# Mutating a nanobody against a Paraglaciecola orphan protein

The target was an orphan protein from Paraglaciecola, possibly just one domain of it: MKLIVGIIAGLVVFNSAANQSTNSAGSLNSTELVKIKKHYEQCVFEKGKLILKKSNLRDAMDFAPLACKKDLLQAKKYFLDRSMKIEVIEQLVDSIEEGIKIDLANELIKTF

The starting binder was a 112-residue nanobody: EVQLVESGGGLVQAGGSLRLSCVASGIDVNLHALAWYRQPPGNERDWVATIYKENTFYADSVKGRFTVSRDNAKNTLYLQMNSLEPEDTATYYCWDYYNIIWGQGTLVTVSS

Structure prediction before any mutation:
Amino acid sequence: MKLIVGIIAGLVVFNSAANQSTNSAGSLNSTELVKIKKHYEQCVFEKGKLILKKSNLRDAMDFAPLACKKDLLQAKKYFLDRSMKIEVIEQLVDSIEEGIKIDLANELIKTF
Amino acid sequence: EVQLVESGGGLVQAGGSLRLSCVASGIDVNLHALAWYRQPPGNERDWVATIYKENTFYADSVKGRFTVSRDNAKNTLYLQMNSLEPEDTATYYCWDYYNIIWGQGTLVTVSS
């Protein structure tokens, strides 16, 4: 006695109205993080140059990063929104701030 | 120019060990927060480990099995992977949080 088993053909469904962006939350978005860092860097460099012109190098180094703290906190928010561990986030934010301070020093000494 | 180049990937049996290297140029591996990420086949990149200053941090899935470290003389970041499991199969990337740059990756395949 022979048994015949029918197989259902695959269905292809086209969704012509899917205009949703793929919300992939896995890895860091390099483009967005670059924008945030650049905005912070621009703020710090603008404030540093202004303070140097009106005061001295020590004041520029001390106060330009402080004046731009709101922009640094955007980087912290970016990491928080991606469910990173808080203790790691604090290390990353410190790394960004310290790196920008080094770059500020190098930028300001060009005029000497 | 900042560059990160991973190496040391390959085929290894479950329970085995492997050490990955990430050679940096254009930066000092001591100055910035650096990390290992991995991308399993068909999945997003997942965080593995971060190193900054004297501090190291690990994803829960790799704690006790993986160790991140660096060699300042060789300007190289390492990932020592022990007790490897098939779910550790992925392309492993190093990442620089300050310069916002990835390496090209090195493939690790863990067979049963």

The site combined a helical stretch of the target from E87 to D103, another from S30 to K37, and neighbouring residues including L28, F79, M84 and K85. Numbering is sequential along each chain and follows no antibody scheme.

Nothing was tested at the bench, so all structures and effects on binding here are model predictions. Each step mutated the binder's parent sequence, meaning the best design up to that point, and was compared with it.

## Step 1: Y52I, N55S and Y98I

In CDR2, Y52 lay against target Q91, D94 and S95 and hydrogen-bonded to D94, while N55 bonded to Q91. In CDR3, Y98 rested on target K37, I96, G99 and I100, its side chain bonding to D103 and the G99 backbone.

The variant was inferior by the score and was dropped. The pose shifted, I52 touched only target Q91 and L92, and I98 kept just a backbone bond to K37. S55 still bonded to Q91. Losing the tyrosines' rings and hydroxyls probably hurt, though the mutations cannot be judged separately.

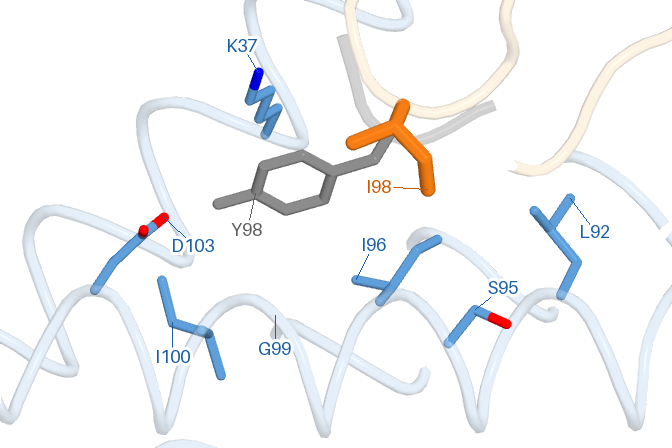
Y98I, with the old side chain in gray, the new one in orange, and target residues including K37, G99 and D103 in blue. Throughout, dashed lines are the polar contacts of just the one model drawn; some don't hold up in repeat predictions, and the text doesn't count them.

## Step 2: F57I

The CDR2 residue F57 covered target E87, V88 and Q91.

By the score this was about level with the parent sequence, which stayed in place. Isoleucine reached the same residues, suggesting that this patch needed hydrophobic bulk but no ring. Elsewhere, binder Y52 gained a bond to the target S95 backbone, and binder N55 lost its bond to Q91.

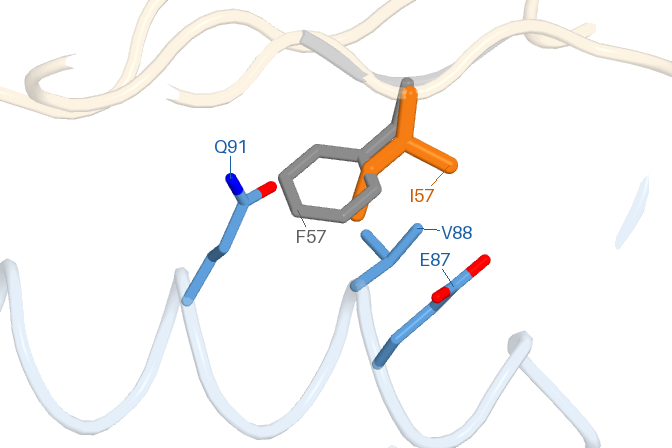
F57I beside target E87, V88 and Q91, with the old binder laid onto the new pose.

## Step 3: Y98F

This removed only the hydroxyl of Y98, the group able to bond with target D103 and the G99 backbone.

The result was far inferior by the score, and the model could no longer place the binder reliably. Those hydrogen bonds were therefore likely an important anchor. The contacts do not explain why step 1, which also removed them, suffered less.

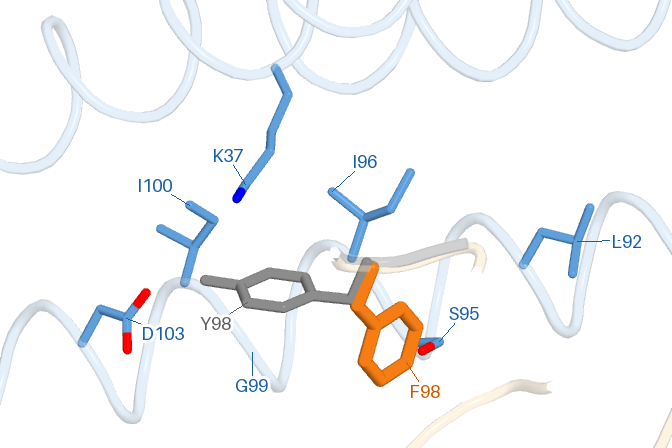
Y98F near target K37, G99 and D103, with the variant laid onto the parent's pose.

## Step 4: A33P, N55R and Y97Q

In CDR1, A33 made a backbone hydrogen bond to target S95. N55 bonded to target Q91, and Y97 in CDR3 leaned on target L92.

The score put this variant far below the parent sequence, and no dependable pose emerged. Proline lacks a backbone NH and restricts the chain, so it may have disturbed the S95 bond. A bulky arginine, or a polar glutamine beside a leucine, could also have contributed.

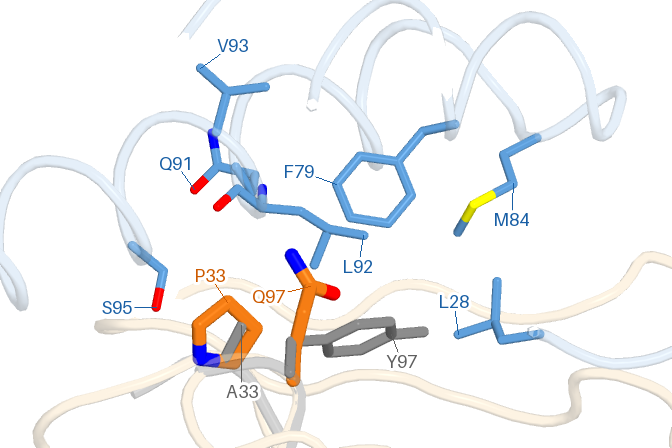
Y97Q and A33P near target L28, L92 and S95, with the variant laid onto the parent's pose.

## Step 5: A33F and I100M

A33 held the target's S95 through its backbone, and binder I100 in CDR3 nestled against target S30, L33, V34 and K37.

Together these were far inferior by the score, leaving the binder's position uncertain. A backbone that close to the target may leave little room for phenylalanine, and flexible methionine may fit the helix less snugly than isoleucine.

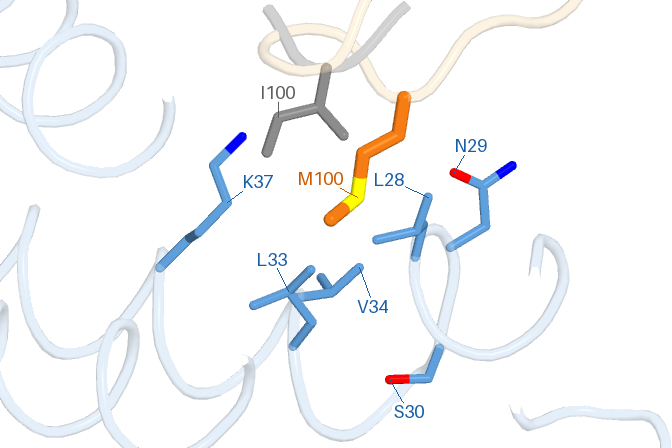
I100M beside target S30, L33, V34 and K37.

## Step 6: Y52N and Y58E

Y52 spanned target Q91, D94 and S95, while Y58 in CDR2 bonded to target K85 through its backbone.

The pair proved far inferior by the score and gave no trustworthy complex. Asparagine is probably too short to replace the ring and still reach D94. Glutamate could in principle have kept the backbone bond, but it was never tried alone.

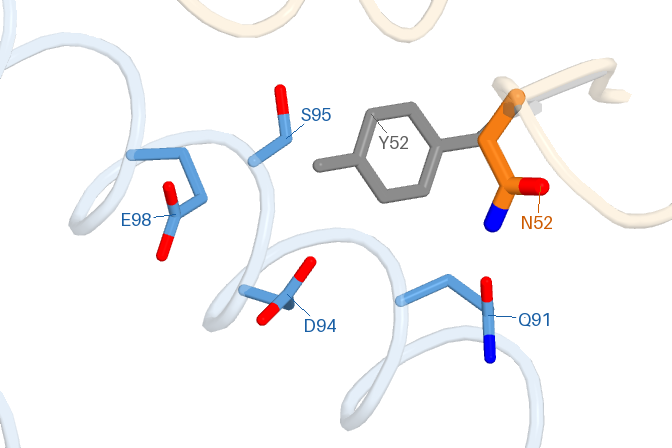
Y52N near target Q91, D94, S95 and E98, with the variant laid onto the parent's pose.

## Step 7: Y97N and Y98D

These adjacent CDR3 tyrosines covered target L92 and the patch around target I96 and G99, respectively.

By the score, the variant was far inferior, and the model settled on no convincing arrangement. Small polar residues would leave that hydrophobic surface bare, and an aspartate might also repel target D103.

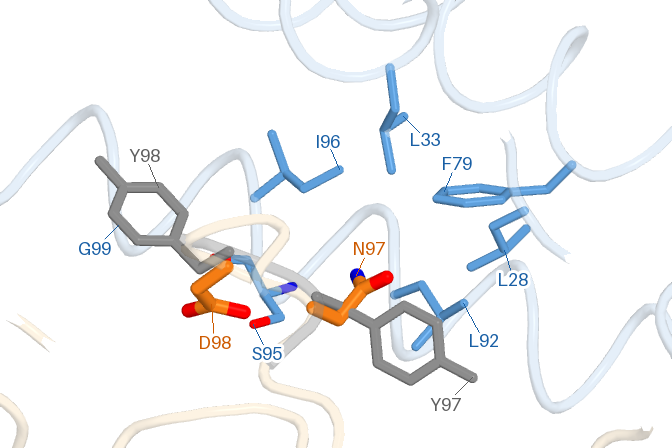
Y98D and Y97N near target L92, I96 and G99, with the variant laid onto the parent's pose.

## Step 8: W95F

Binder W95, at the base of CDR3, sat against L28 in a target loop.

This mutation was far superior by the score and gave the new parent sequence. Phenylalanine touched the same leucine, so the contacts alone do not explain the gain. Perhaps the smaller ring fitted more comfortably while still covering L28.

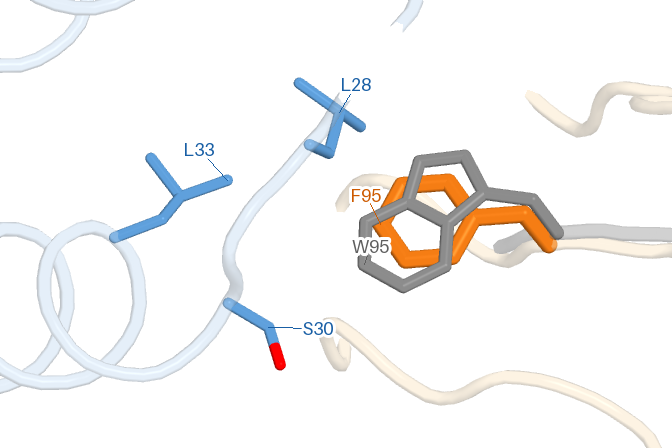
W95F beside target L28, S30 and L33.

## Step 9: L31I and F95W

L31 in CDR1 only grazed target S95 and I102. The second mutation put tryptophan back where F95 met target L28.

This was inferior by the score, so F95 stayed. The pose moved, I31 made fuller contact with target I102, and W95 still touched L28. Given step 8, tryptophan was the likelier cause.

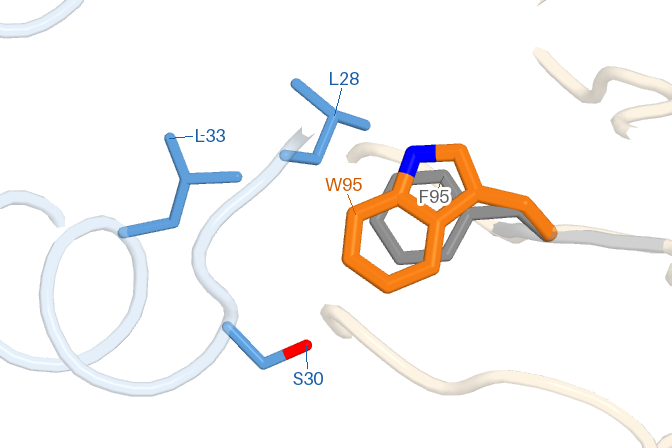
F95W beside target L28, S30 and L33, with the old binder laid onto the new pose.

## Step 10: K53Y, Y97W and Y98N

K53 in CDR2 formed a salt bridge with target D94. Y97 now touched target L28 as well as L92, and Y98 retained its bonds to target G99 and D103.

The combination came out far inferior by the score, with no reliable placement. Losing the Y98 hydroxyl might have been enough, although the missing positive charge and the larger ring at 97 could have added to the cost.

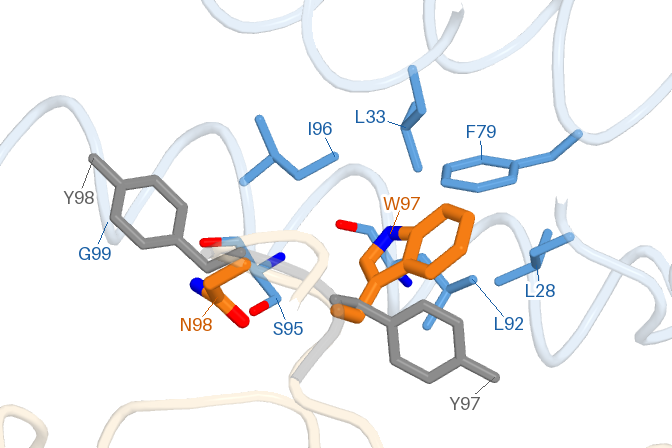
Y98N and Y97W near target L28, L92, I96 and G99, with the variant laid onto the parent's pose.

## Step 11: L31V, F95L and I100H

L31 brushed target S95 and I102, F95 covered target L28, and binder I100 lay along target S30, L33, V34 and K37.

The score rated this far inferior. V31 and L95 only skimmed target I102 and L28, respectively, and H100 kept L33 and V34 but lost S30 and K37. Thinner hydrophobic contact on this side seems the likely reason, so smaller was apparently not always better at position 95.

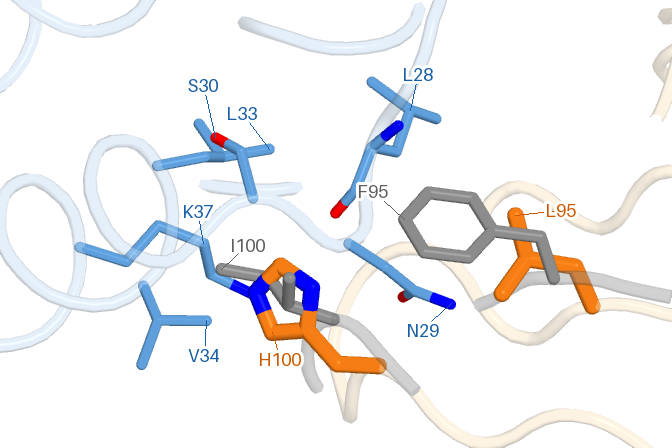
I100H and F95L beside target L28, S30, L33, V34 and K37.

## Step 12: H32F and A59D

H32 in CDR1 made slight contact with target S95 and G99, while A59 in CDR2 had no consistent partner.

The pair was superior by the score, and both were carried forward. F32 settled onto target G99, binder T50 regained contact with target V88, and D59 made no lasting contact. Glycine leaves a flat patch on a helix that suits a ring, making H32F a plausible contributor, though it was not isolated.

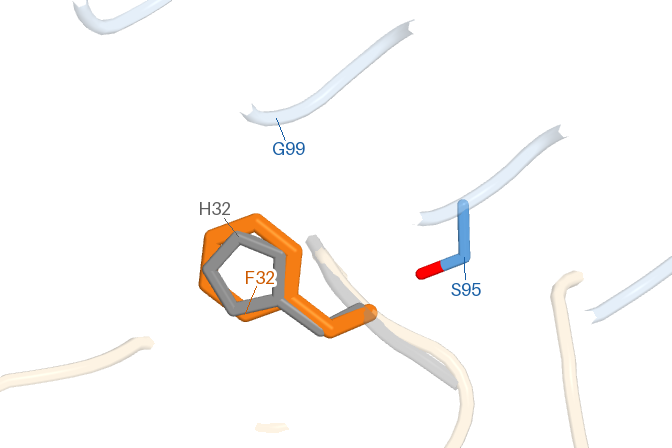
H32F beside target S95 and G99.

## Step 13: F95G, Y97L and I100V

All three mutations were in CDR3. F95 touched target L28, Y97 reached target L28, F79 and L92, and binder I100 met the S30 to K37 helix.

The variant was far inferior by the score and could not be docked with confidence. Every side chain had shrunk, probably hollowing out the hydrophobic contact, and glycine may also have loosened the loop.

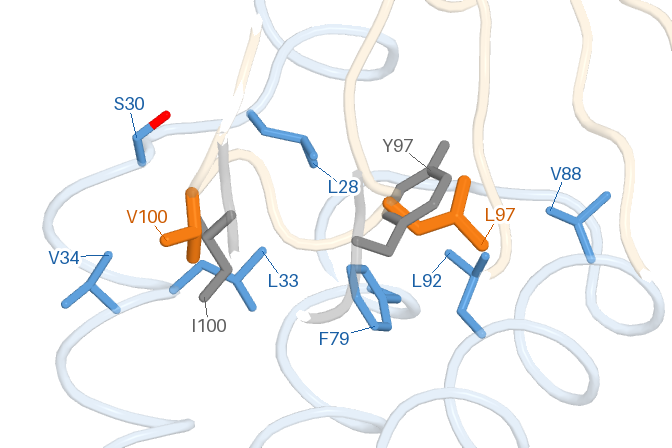
Y97L and I100V near target L28, L33, F79 and L92, with the variant laid onto the parent's pose.

## Step 14: F57L, Y58F and I100V

F57 rested on target E87, V88 and Q91, Y58 bonded to target K85 by its backbone, and binder I100 extended to target K37.

Although chemically conservative, the set was far inferior by the score. L57 and F58 kept their predecessors' contacts, but V100 no longer reached K37. Binder T50 also lost target V88, and N55 lost its bond to Q91. Several small losses may have added up.

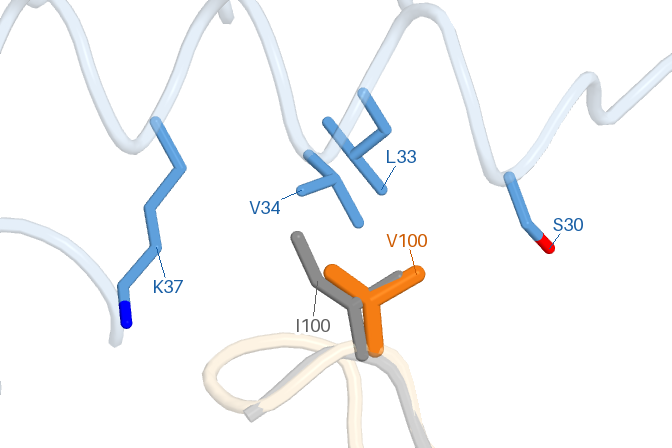
I100V beside target S30, L33, V34 and K37.

## Step 15: A33I, T50W and Y98W

A33 bonded to target S95, and T50 in CDR2 touched target V88. The Y98 side chain now bonded to the backbone of target I100 as well as to G99 and D103.

The score judged this far inferior, and the predicted complex was unreliable. Three larger side chains may have crowded the interface, and tryptophan has no hydroxyl to reproduce the tyrosine's bonds.

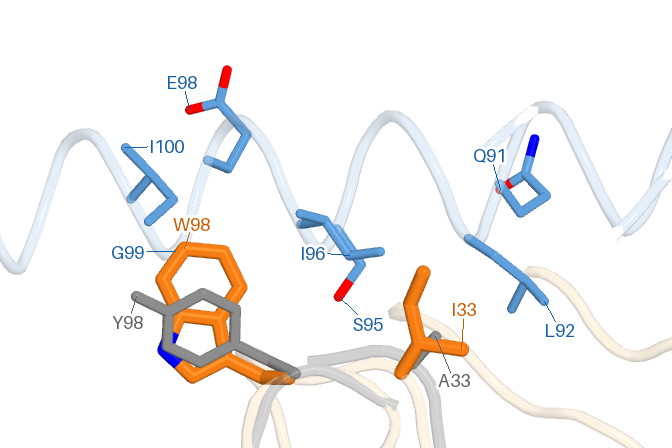
Y98W and A33I near target L92, S95, I96 and G99, with the variant laid onto the parent's pose.

## Step 16: Y52R and Y98R

Each tyrosine lay on the target's helix and hydrogen-bonded to one of its aspartates, Y52 to D94 and Y98 to D103.

The double arginine was far inferior by the score, with no credible pose. Opposite charges can pair, but long flexible chains probably could not replace flat rings, and R98 would also sit near target K37.

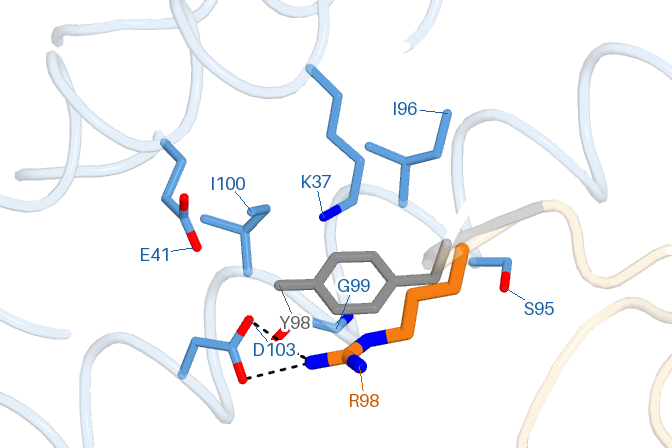
Y98R near target K37, E41, G99 and D103.

## Step 17: D28N, F57I and I101V

Neither binder D28 in CDR1 nor I101 in CDR3 had a persistent target contact. F57 covered target E87, V88 and Q91.

This variant was superior by the score, and all three mutations entered the parent sequence. I57 kept the same partners, and N28 and V101 stayed off the interface. Binder Y97 gained target M84, and N55 now bonded to Q91 through its backbone. F57I alone had been neutral in an earlier background, and the contacts do not show which mutation helped.

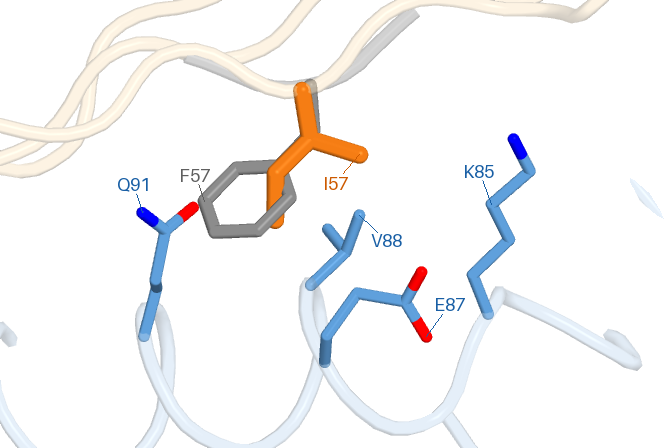
F57I beside target K85, E87, V88 and Q91.

## Step 18: A33V and I57L

A33 made its backbone bond to target S95, and I57 lay on target E87, V88 and Q91.

By the score the pair was far inferior, and it was discarded. V33 kept the bond and added target Q91 and L92, while L57 kept the same partners. Binder K53 gained a salt bridge to target E98, but T50 lost target V88 and Y98 lost its nonpolar contact with target I100. Valine may have nudged the binder out of register, though leucine could share the blame.

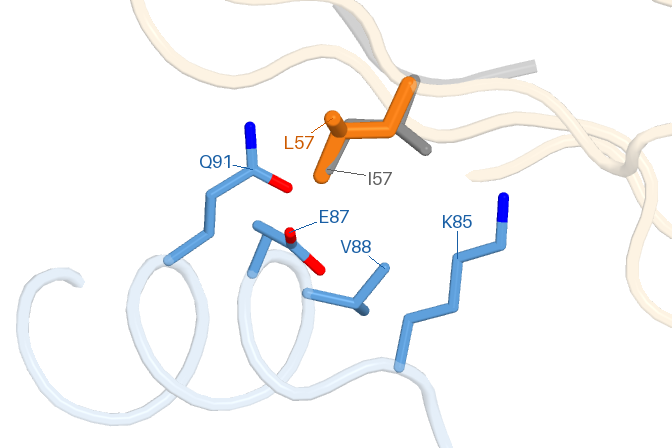
I57L beside target K85, E87, V88 and Q91.

## The final design and what the target wants

The best design came from step 17 and carried D28N, H32F, F57I, A59D, W95F and I101V. It was far superior to the start by the score, with a confidently predicted interface.

Final sequence: EVQLVESGGGLVQAGGSLRLSCVASGINVNLFALAWYRQPPGNERDWVATIYKENTIYDDSVKGRFTVSRDNAKNTLYLQMNSLEPEDTATYYCFDYYNIVWGQGTLVTVSS

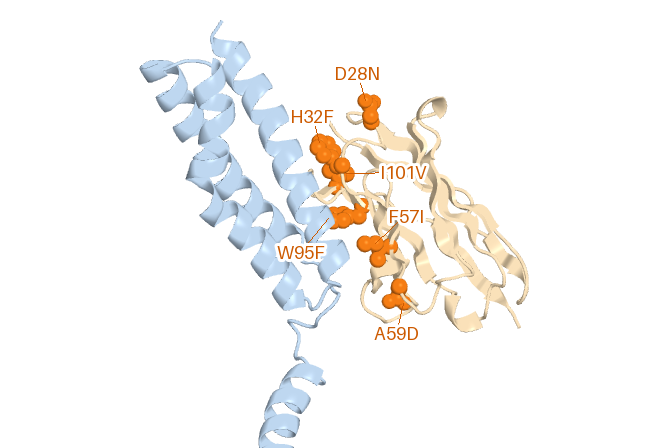
The final complex, with the target in pale blue, the binder in pale orange and the side chains that differ from the start as orange spheres.

The predictions favored a largely aromatic CDR3. The clearest cases were tyrosine at binder position 98, bonding to target D103 and the G99 backbone, and phenylalanine at 95 against target L28. Y97 over target F79, M84 and L92, and isoleucine at 100 against target L33 and V34, completed that surface.

Elsewhere, the best model paired binder Y52 and K53 with target D94, F32 with G99, and framework D60 with K85. Position 57 accepted phenylalanine or isoleucine over target V88, and position 33 did best as alanine, its backbone bonded to target S95.

Above all, the predictions argued against removing the Y98 hydroxyl or keeping tryptophan at 95. With less certainty, since these came in combinations, they also disfavored enlarging A33, putting leucine at 57, replacing Y52, Y97 or binder I100, and shrinking position 95 below phenylalanine.